How does a binder grip a site made mostly of loops, where acidic side chains lie beside greasy ones and backbone groups are open to hydrogen bonding? The target is a DsbD N-terminal domain-containing thiol:disulfide interchange protein from Bacteroidota, and the binder is a nanobody. All structures and effects on binding here come from computation, not experiment.

Target: MEKHCAMKDMRTIALALSLFAGLPLSAQLNPVSWTFESRALGEGEYELVMTADLDPGWNIYSQYLESDDGPVRTSFYFELPDGVELLGKTSEEGHRKEGYDSLFDMNVVKFSGRVVFRQRVKAPAGGHIQGAVEYMTCDDERCLPPREVPFSIALQ

Starting nanobody: EVQLLESGGGLVQPGGSLRLSCAASGRTDKINLMGWFRQAPGKGREFVATIYRSGKVTYYGDSVKGRFTISRDNSKNTAYLQMNSLRAEDTAVYYCAAAPRPGSFTDTPEAYIYWGQGTQVTVSS

Here is the predicted structure of the unmutated complex.
């Protein structure tokens, strides 16, 4: 629930900041880091690999929650131009916890630590797969607002 | 179909307090997110606050953090906005909004499907 951004008008006279107020709150709390990559499987097929690394104590939620009544589930949106086709569902691998979550007053499925999502695709060589991931992260006491992270995954 | 009805608006002096209520009726089992927006004359709708079904996950607009508190009572299908330390700049029509599913950008009107008719809050000496 923090914000951010920086204005840097500091010291040199050109930095109009001899004082205070407009400085963004520093390092925004950002406990989830995403990495996106692919690997070739042969015959025009690739595996997209989307990895979330979470700071200790923070969780993200399964794509396959039973209900929309609680947290925002992790969701991948892939642009599918001609010649690009998703094969099967996006898989999830990581430290899975299933059970009651007091922030949402319901049972959920969530992951901590490192979570790897994999999606098999059929696509022309040498391009990129554009898309975005939507996710929500919470620790035991609070949640950050849901975010959307765009990606462009090179097919290698 | 969901209907939202706001109440509790009125005239108050700077520094005063008001509590707004938003009663939901109809298919309220379809509502997760309830929130408040406000619109001053000649301006667009500004995000005020939102709250998830559990009552424990909330977000606030920057201009109201620390002064306003959103809460809800699911047994009455009602959300509340406690507004303290009111200022002239808080003068606006306050709208209750609801959505069946939260997502990114819950601080924008486009994230909400159901809307109330609005209640006027005027902060004036």
């Amino acid at each position: 629930m923090e914000k951010h951004c920086a204005m840097k008008d500091m010291r040199t006279i050109a930095l109009a900041l001899s004082l205070f107020a407009g400085l963004p709150l520093s390092a925004q709390l950002n406990p989830v880091s995403w990495t996106f990559e692919s690997r070739a499987l042969g015959e025009g097929e690739y595996e997209l690999v989307m990895t979330a690394d979470l700071d200790p104590g923070w969780n993200i939620y399964s794509q396959y929650l039973e209900s929309d009544d609680g947290p925002v589930r992790t969701s991948f949106y892939f642009e599918l131009p001609d010649g690009v086709e998703l094969l099967g569902k996006t898989s999830e691998e990581g430290h899975r916890k299933e059970g009651y979550d007091s922030l949402f007053d319901m049972n959920v499925v969530k992951f901590s630590g490192r979570v790897v999502f994999r999606q098999r695709v059929k696509a022309p060589a040498g391009g990129h797969i554009q898309g975005a991931v939507e996710y929500m992260t919470c620790d035991d006491e609070r949640c950050l607002p849901p975010r959307e992270v765009p990606f462009s995954i090179a097919l290698q | 179909e969901v209907q939202l009805l706001e109440s509790g608006g009125g005239l108050v002096q700077p520094g005063g307090s008001l509590r707004l209520s938003c009663a939901a009726s109809g298919r309220t089992d379809k509502i997760n997110l309830m929130g408040w927006f406000r619109q001053a004359p000649g301006k667009g709708r500004e995000f005020v606050a939102t709250i998830y079904r559990s009552g424990k996950v909330t977000y606030y607009g920057d201009s109201v953090k620390g002064r306003f508190t959103i809460s809800r009572d699911n047994s009455k299908n009602t959300a509340y906005l406690q507004m303290n330390s009111l200022r002239a700049e808080d003068t606006a029509v306050y709208y209750c909004a609801a959505a069946p599913r939260p997502g990114s950008f819950t601080d924008t009107p486009e994230a909400y499907i159901y809307w109330g008719q609005g209640t006027q809050v005027t902060v004036s000496s």

Numbering runs sequentially along each chain, not by an antibody scheme. Initially, the binder's Asn32 in CDR1 hydrogen-bonds to the target backbone from Asp68 to Gly70. CDR2 lies against target residues 102–104 and 143–146, while CDR3 reaches Asp68, Val72 and Glu134. Each mutant is made from, and compared with, the baseline, meaning the best design so far.

## Mutant 1

If K56A, V57I and S104N are made, is the predicted binding stronger or weaker?

Result: Much weaker, with no reliable bound structure. In the baseline, binder Lys56 hydrogen-bonds to the target's Ser102 backbone, Val57 touches Leu103, Phe104 and Cys143, and Ser104 hydrogen-bonds to Glu134. Any of the changes could be responsible.

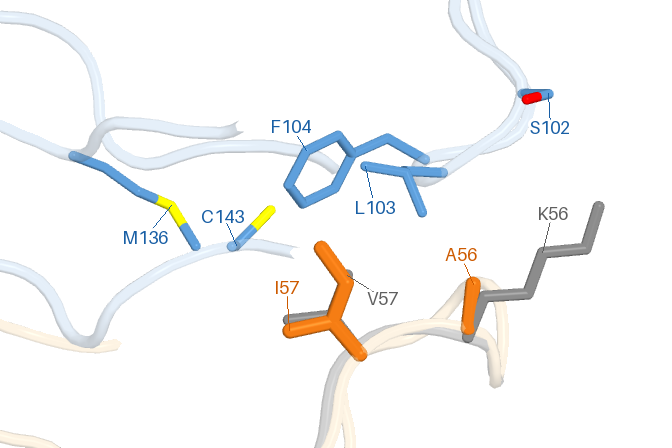
V57I and K56A on the baseline pose near Ser102, Leu103 and Phe104, with old side chains gray, new ones orange and target residues blue. Throughout, dashed lines are the polar contacts of just the one model drawn; the discussion ignores those that don't recur across predictions.

## Mutant 2

If we make Y59M in CDR2, do we lose predicted affinity?

Result: Yes, it falls sharply. Methionine still touches the target's Leu144, Pro145 and Pro146, but tyrosine's hydrogen bond to the Leu144 backbone disappears. Binder Asn32 and Arg53 also lose contacts at Asp68 and Asp69, so the damage may extend across the interface.

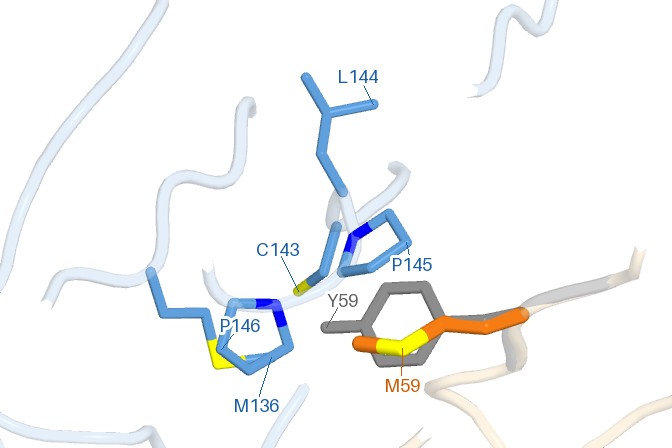
Y59M near target Leu144, Pro145 and Pro146, with the old binder laid onto the new pose.

## Mutant 3

Good or bad for predicted binding: Y52D, K56W and P102A?

Result: Very bad, and the model cannot place the binder with confidence. Baseline Tyr52 rests against the target's Phe104 and Met136, Lys56 against Leu103, and Pro102 against Val72. Putting a charge in that first hydrophobic patch is plausibly costly, though the changes cannot be separated.

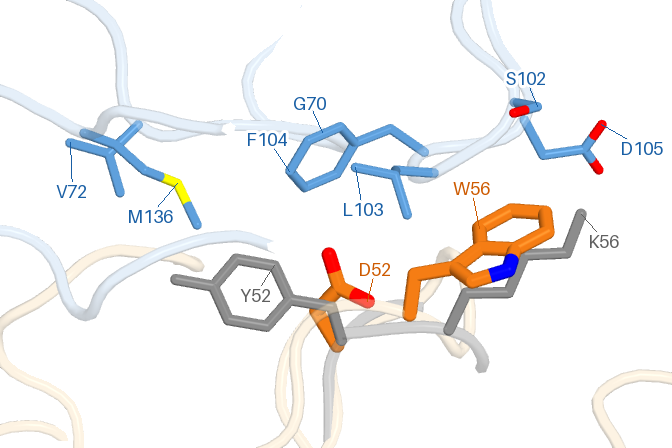
K56W and Y52D on the baseline pose near target Leu103, Phe104 and Met136.

## Mutant 4

Would a mutant with Y59W and T106Y be expected to beat the baseline?

Result: Most likely, yes, and it becomes the baseline. Trp59 keeps tyrosine's packing, adds the target's Met136, and hydrogen-bonds to the backbone of Cys143 instead of Leu144. In CDR3, Thr106 has no lasting contact, whereas Tyr106 reaches Pro145 and Pro146. Aromatic rings often stack well on proline, but this pair alone cannot show which change helps.

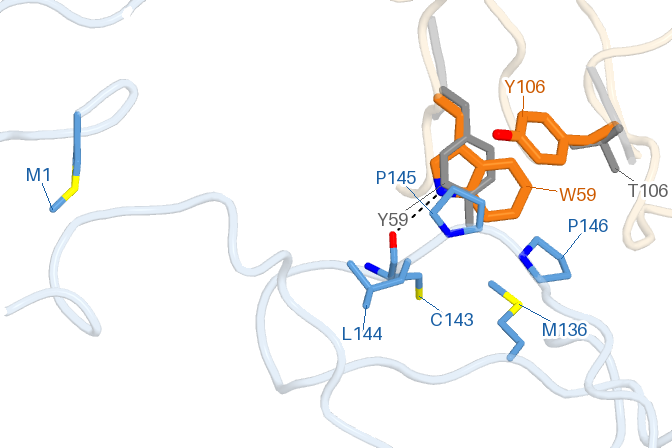
Y59W and T106Y near target Met136, Cys143, Pro145 and Pro146.

## Mutant 5

In which direction does W59R shift predicted affinity?

Result: Steeply downward, leaving no dependable pose. Trp59 lies among the target's Met136, Leu144, Pro145 and Pro146, a nonpolar surface that probably offers little to offset arginine's charge.

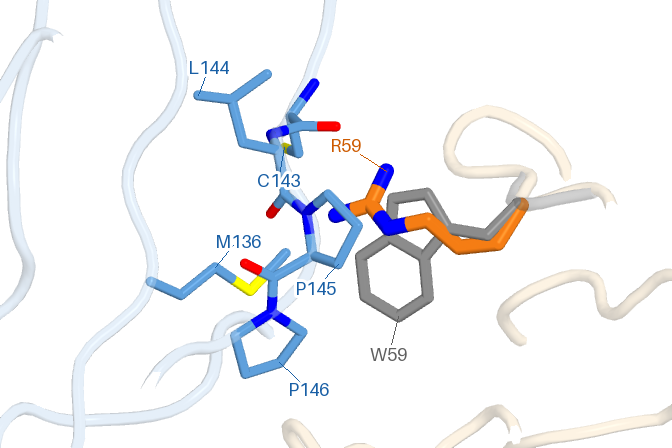
W59R on the baseline pose near target Met136 and Cys143 through Pro146.

## Mutant 6

Do Y52W and W59Y make the modelled binding better?

Result: No, it gets worse. Trp52 keeps the target's Phe104 and Met136, adds Pro146 and hydrogen-bonds to the Gly70 backbone. Tyr59 gives up Met136 and moves its hydrogen bond from Cys143 back to Leu144. The contacts alone do not explain the drop.

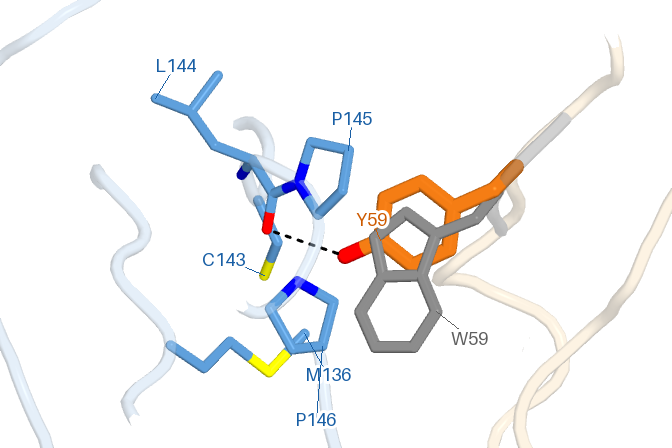
W59Y near target Met136, Cys143 and Leu144.

## Mutant 7

With Y52F, S54I and Y106F, would you expect a stronger or weaker binder?

Result: Weaker, by prediction. Both phenylalanines retain the packing of the tyrosines they replace. Ile54 still touches the target's Phe104 but loses serine's hydrogen bond to the Leu103 backbone, and binder Lys56 lets go of Ser102 and Leu103. That loosening of CDR2 is a plausible cause, though no change is isolated.

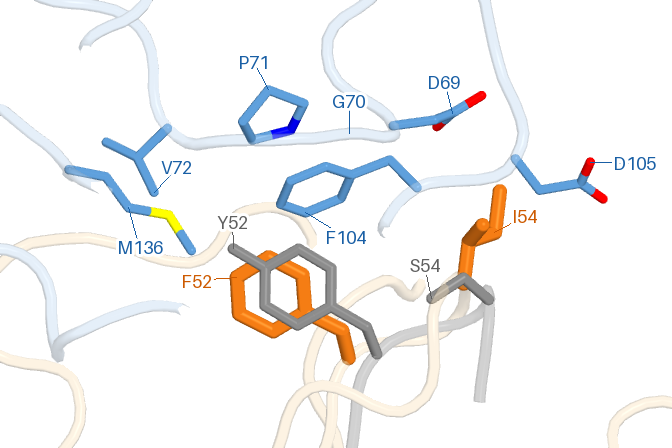
Y52F and S54I near target Asp69, Phe104 and Met136.

## Mutant 8

Does Y106H cost us predicted affinity?

Result: Yes, it falls. Tyr106 spans the target's Pro145 and Pro146, while histidine touches only Pro145. The smaller, more polar ring seems to cover the pair less well.

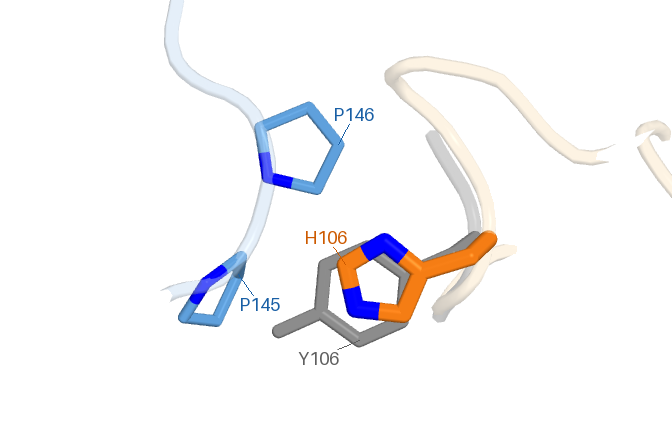
Y106H beside target Pro145 and Pro146.

## Mutant 9

Is W59L good or bad for modelled binding?

Result: Good, and Leu59 enters the baseline. Of tryptophan's target partners, leucine keeps only Pro145, so local contacts do not explain the gain. Elsewhere, binder Asn32 recovers a hydrogen bond to the Asp68 backbone, lost in mutant 4, and Ser104 meets Arg147. Perhaps removing the bulky indole lets the other loops settle.

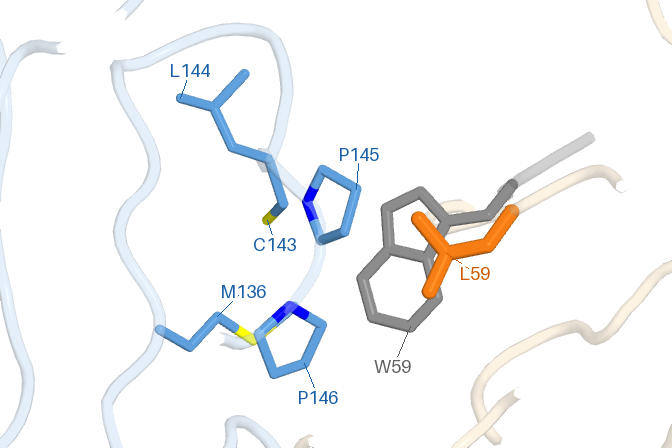
W59L near target Met136 and Cys143 through Pro146.

## Mutant 10

Would K56D, R101L and Y106V together be predicted to outdo the baseline?

Result: Probably not; the mutant falls far short and yields no trustworthy complex. Baseline Lys56 and Arg101 form salt bridges with the target's Asp105 and Asp68, respectively, and Tyr106 covers the prolines. The changes reverse one charge, remove another and take away a ring, any of which could matter.

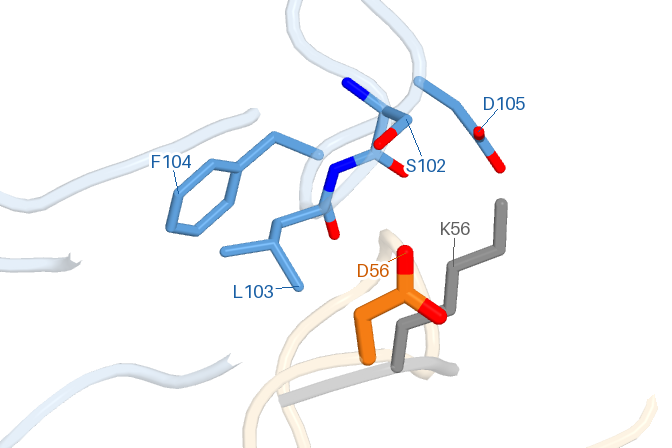
K56D on the baseline pose near target Ser102, Leu103 and Asp105.

## Mutant 11

Which way does L59Y move predicted affinity?

Result: Upward, giving a new baseline. Where leucine touches only the target's Pro145, tyrosine also reaches Met136, Leu144 and Pro146 and hydrogen-bonds to the Leu144 backbone. It may offer reach and a polar tip without tryptophan's bulk.

This mutant is simply the starting nanobody plus T106Y, so that change is favorable by itself. It also differs from mutant 6 only at position 52, which points to Trp52 as the liability there.

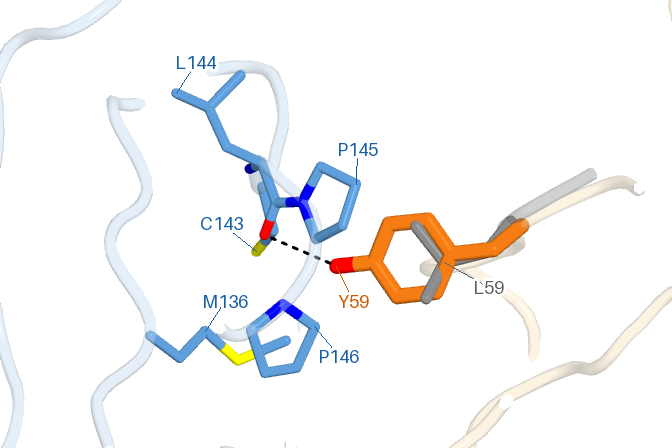
L59Y near target Met136, Leu144, Pro145 and Pro146.

## Mutant 12

Do R53K, F105S and Y106F improve the computed binding?

Result: Yes, it goes up, and all three are carried forward. Lys53 preserves arginine's salt bridge with the target's Asp69, and Phe106 covers both prolines without a hydroxyl. Ser105 gives up phenylalanine's contact with Glu148. These contacts do not account for the gain, and no single change can take the credit.

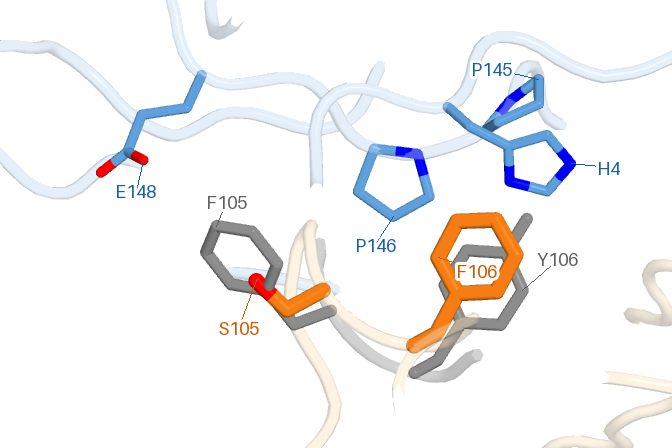
Y106F and F105S near target Pro145, Pro146 and Glu148.

## Mutant 13

If F106N is made, is the modelled binder stronger or weaker?

Result: Weaker. Phe106 lies against the target's Pro145 and Pro146, but asparagine only grazes Pro146. Binder Tyr59 also loses a hydrogen bond that it makes to the Cys143 backbone in this baseline. As with histidine, a smaller polar group appears to be a poor cover for prolines.

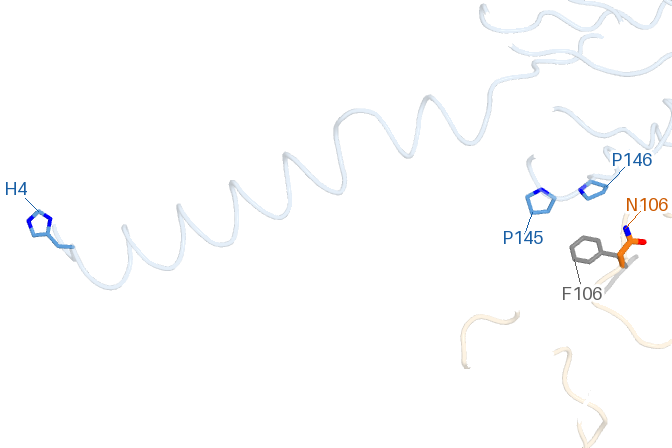
F106N beside target Pro145 and Pro146.

## Mutant 14

If we make Y52P, is predicted affinity lost?

Result: Yes, heavily, and no convincing binding mode emerges. Proline removes the aromatic ring that meets the target's Phe104 and Met136, and its constrained backbone may also distort CDR2.

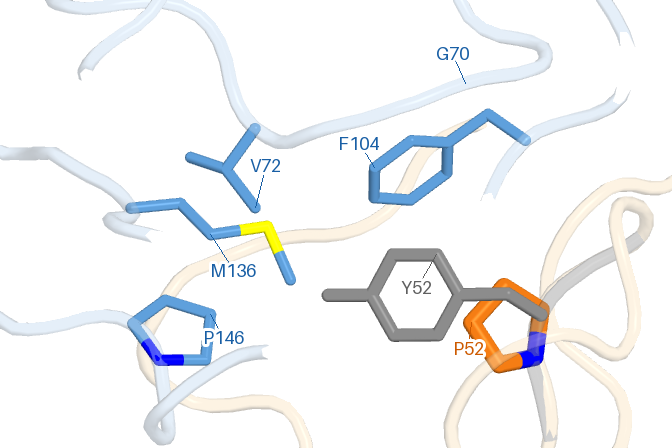
Y52P on the baseline pose near target Phe104 and Met136.

## Mutant 15

Good or bad for computed binding: S54L, P100F and D107F?

Result: Very bad. Leu54 loses serine's hydrogen bond to the target's Leu103 backbone and only brushes Asp69, Phe104 and Asp105. Neither new phenylalanine finds a lasting partner, and Pro100's faint contact with Asp68 goes. Binder Asn32, Lys53 and Lys56 lose contacts too. The pattern at position 54 echoes mutant 7, although both mutants carry other changes.

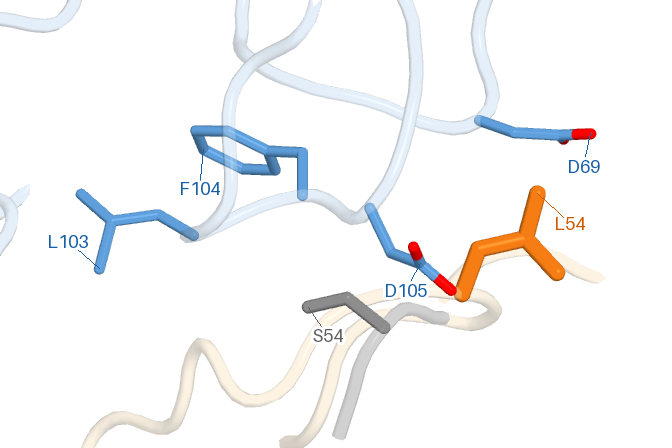
S54L near target Asp69, Leu103, Phe104 and Asp105.

## What this target wants

The best design is mutant 12, which differs from the start by R53K, F105S and T106F. It has a confidently modelled interface and is predicted to bind far better.

Final nanobody: EVQLLESGGGLVQPGGSLRLSCAASGRTDKINLMGWFRQAPGKGREFVATIYKSGKVTYYGDSVKGRFTISRDNSKNTAYLQMNSLRAEDTAVYYCAAAPRPGSSFDTPEAYIYWGQGTQVTVSS

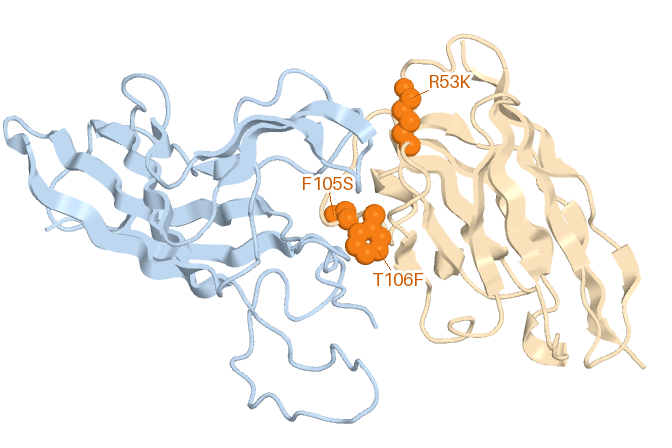
The whole final complex, with the target pale blue, the binder pale orange and side chains that differ from the start as orange spheres.

The predictions favor aromatic cover for the target's nonpolar surfaces. At binder position 106, phenylalanine or tyrosine spans Pro145 and Pro146, while threonine, histidine and asparagine do less well. At 59, tyrosine combines packing with backbone hydrogen bonds. Leucine and tryptophan rank below it, and methionine and arginine bring large predicted losses. At 52, tyrosine suits Phe104 and Met136, whereas tryptophan and especially proline are disfavored.

Around this core, the favored designs keep binder Asn32, Ser54 and Ser104 for hydrogen bonding, Val57 and Pro102 for packing, and positive residues at 53, 56 and 101 facing the target's Asp69, Asp105 and Asp68. Support for these is less direct, since none is changed alone. The predictions caution against removing those charges, putting a bulky hydrophobe at 54, or placing a charge in the nonpolar patch. They also show that a side chain with more contacts is not always the better choice.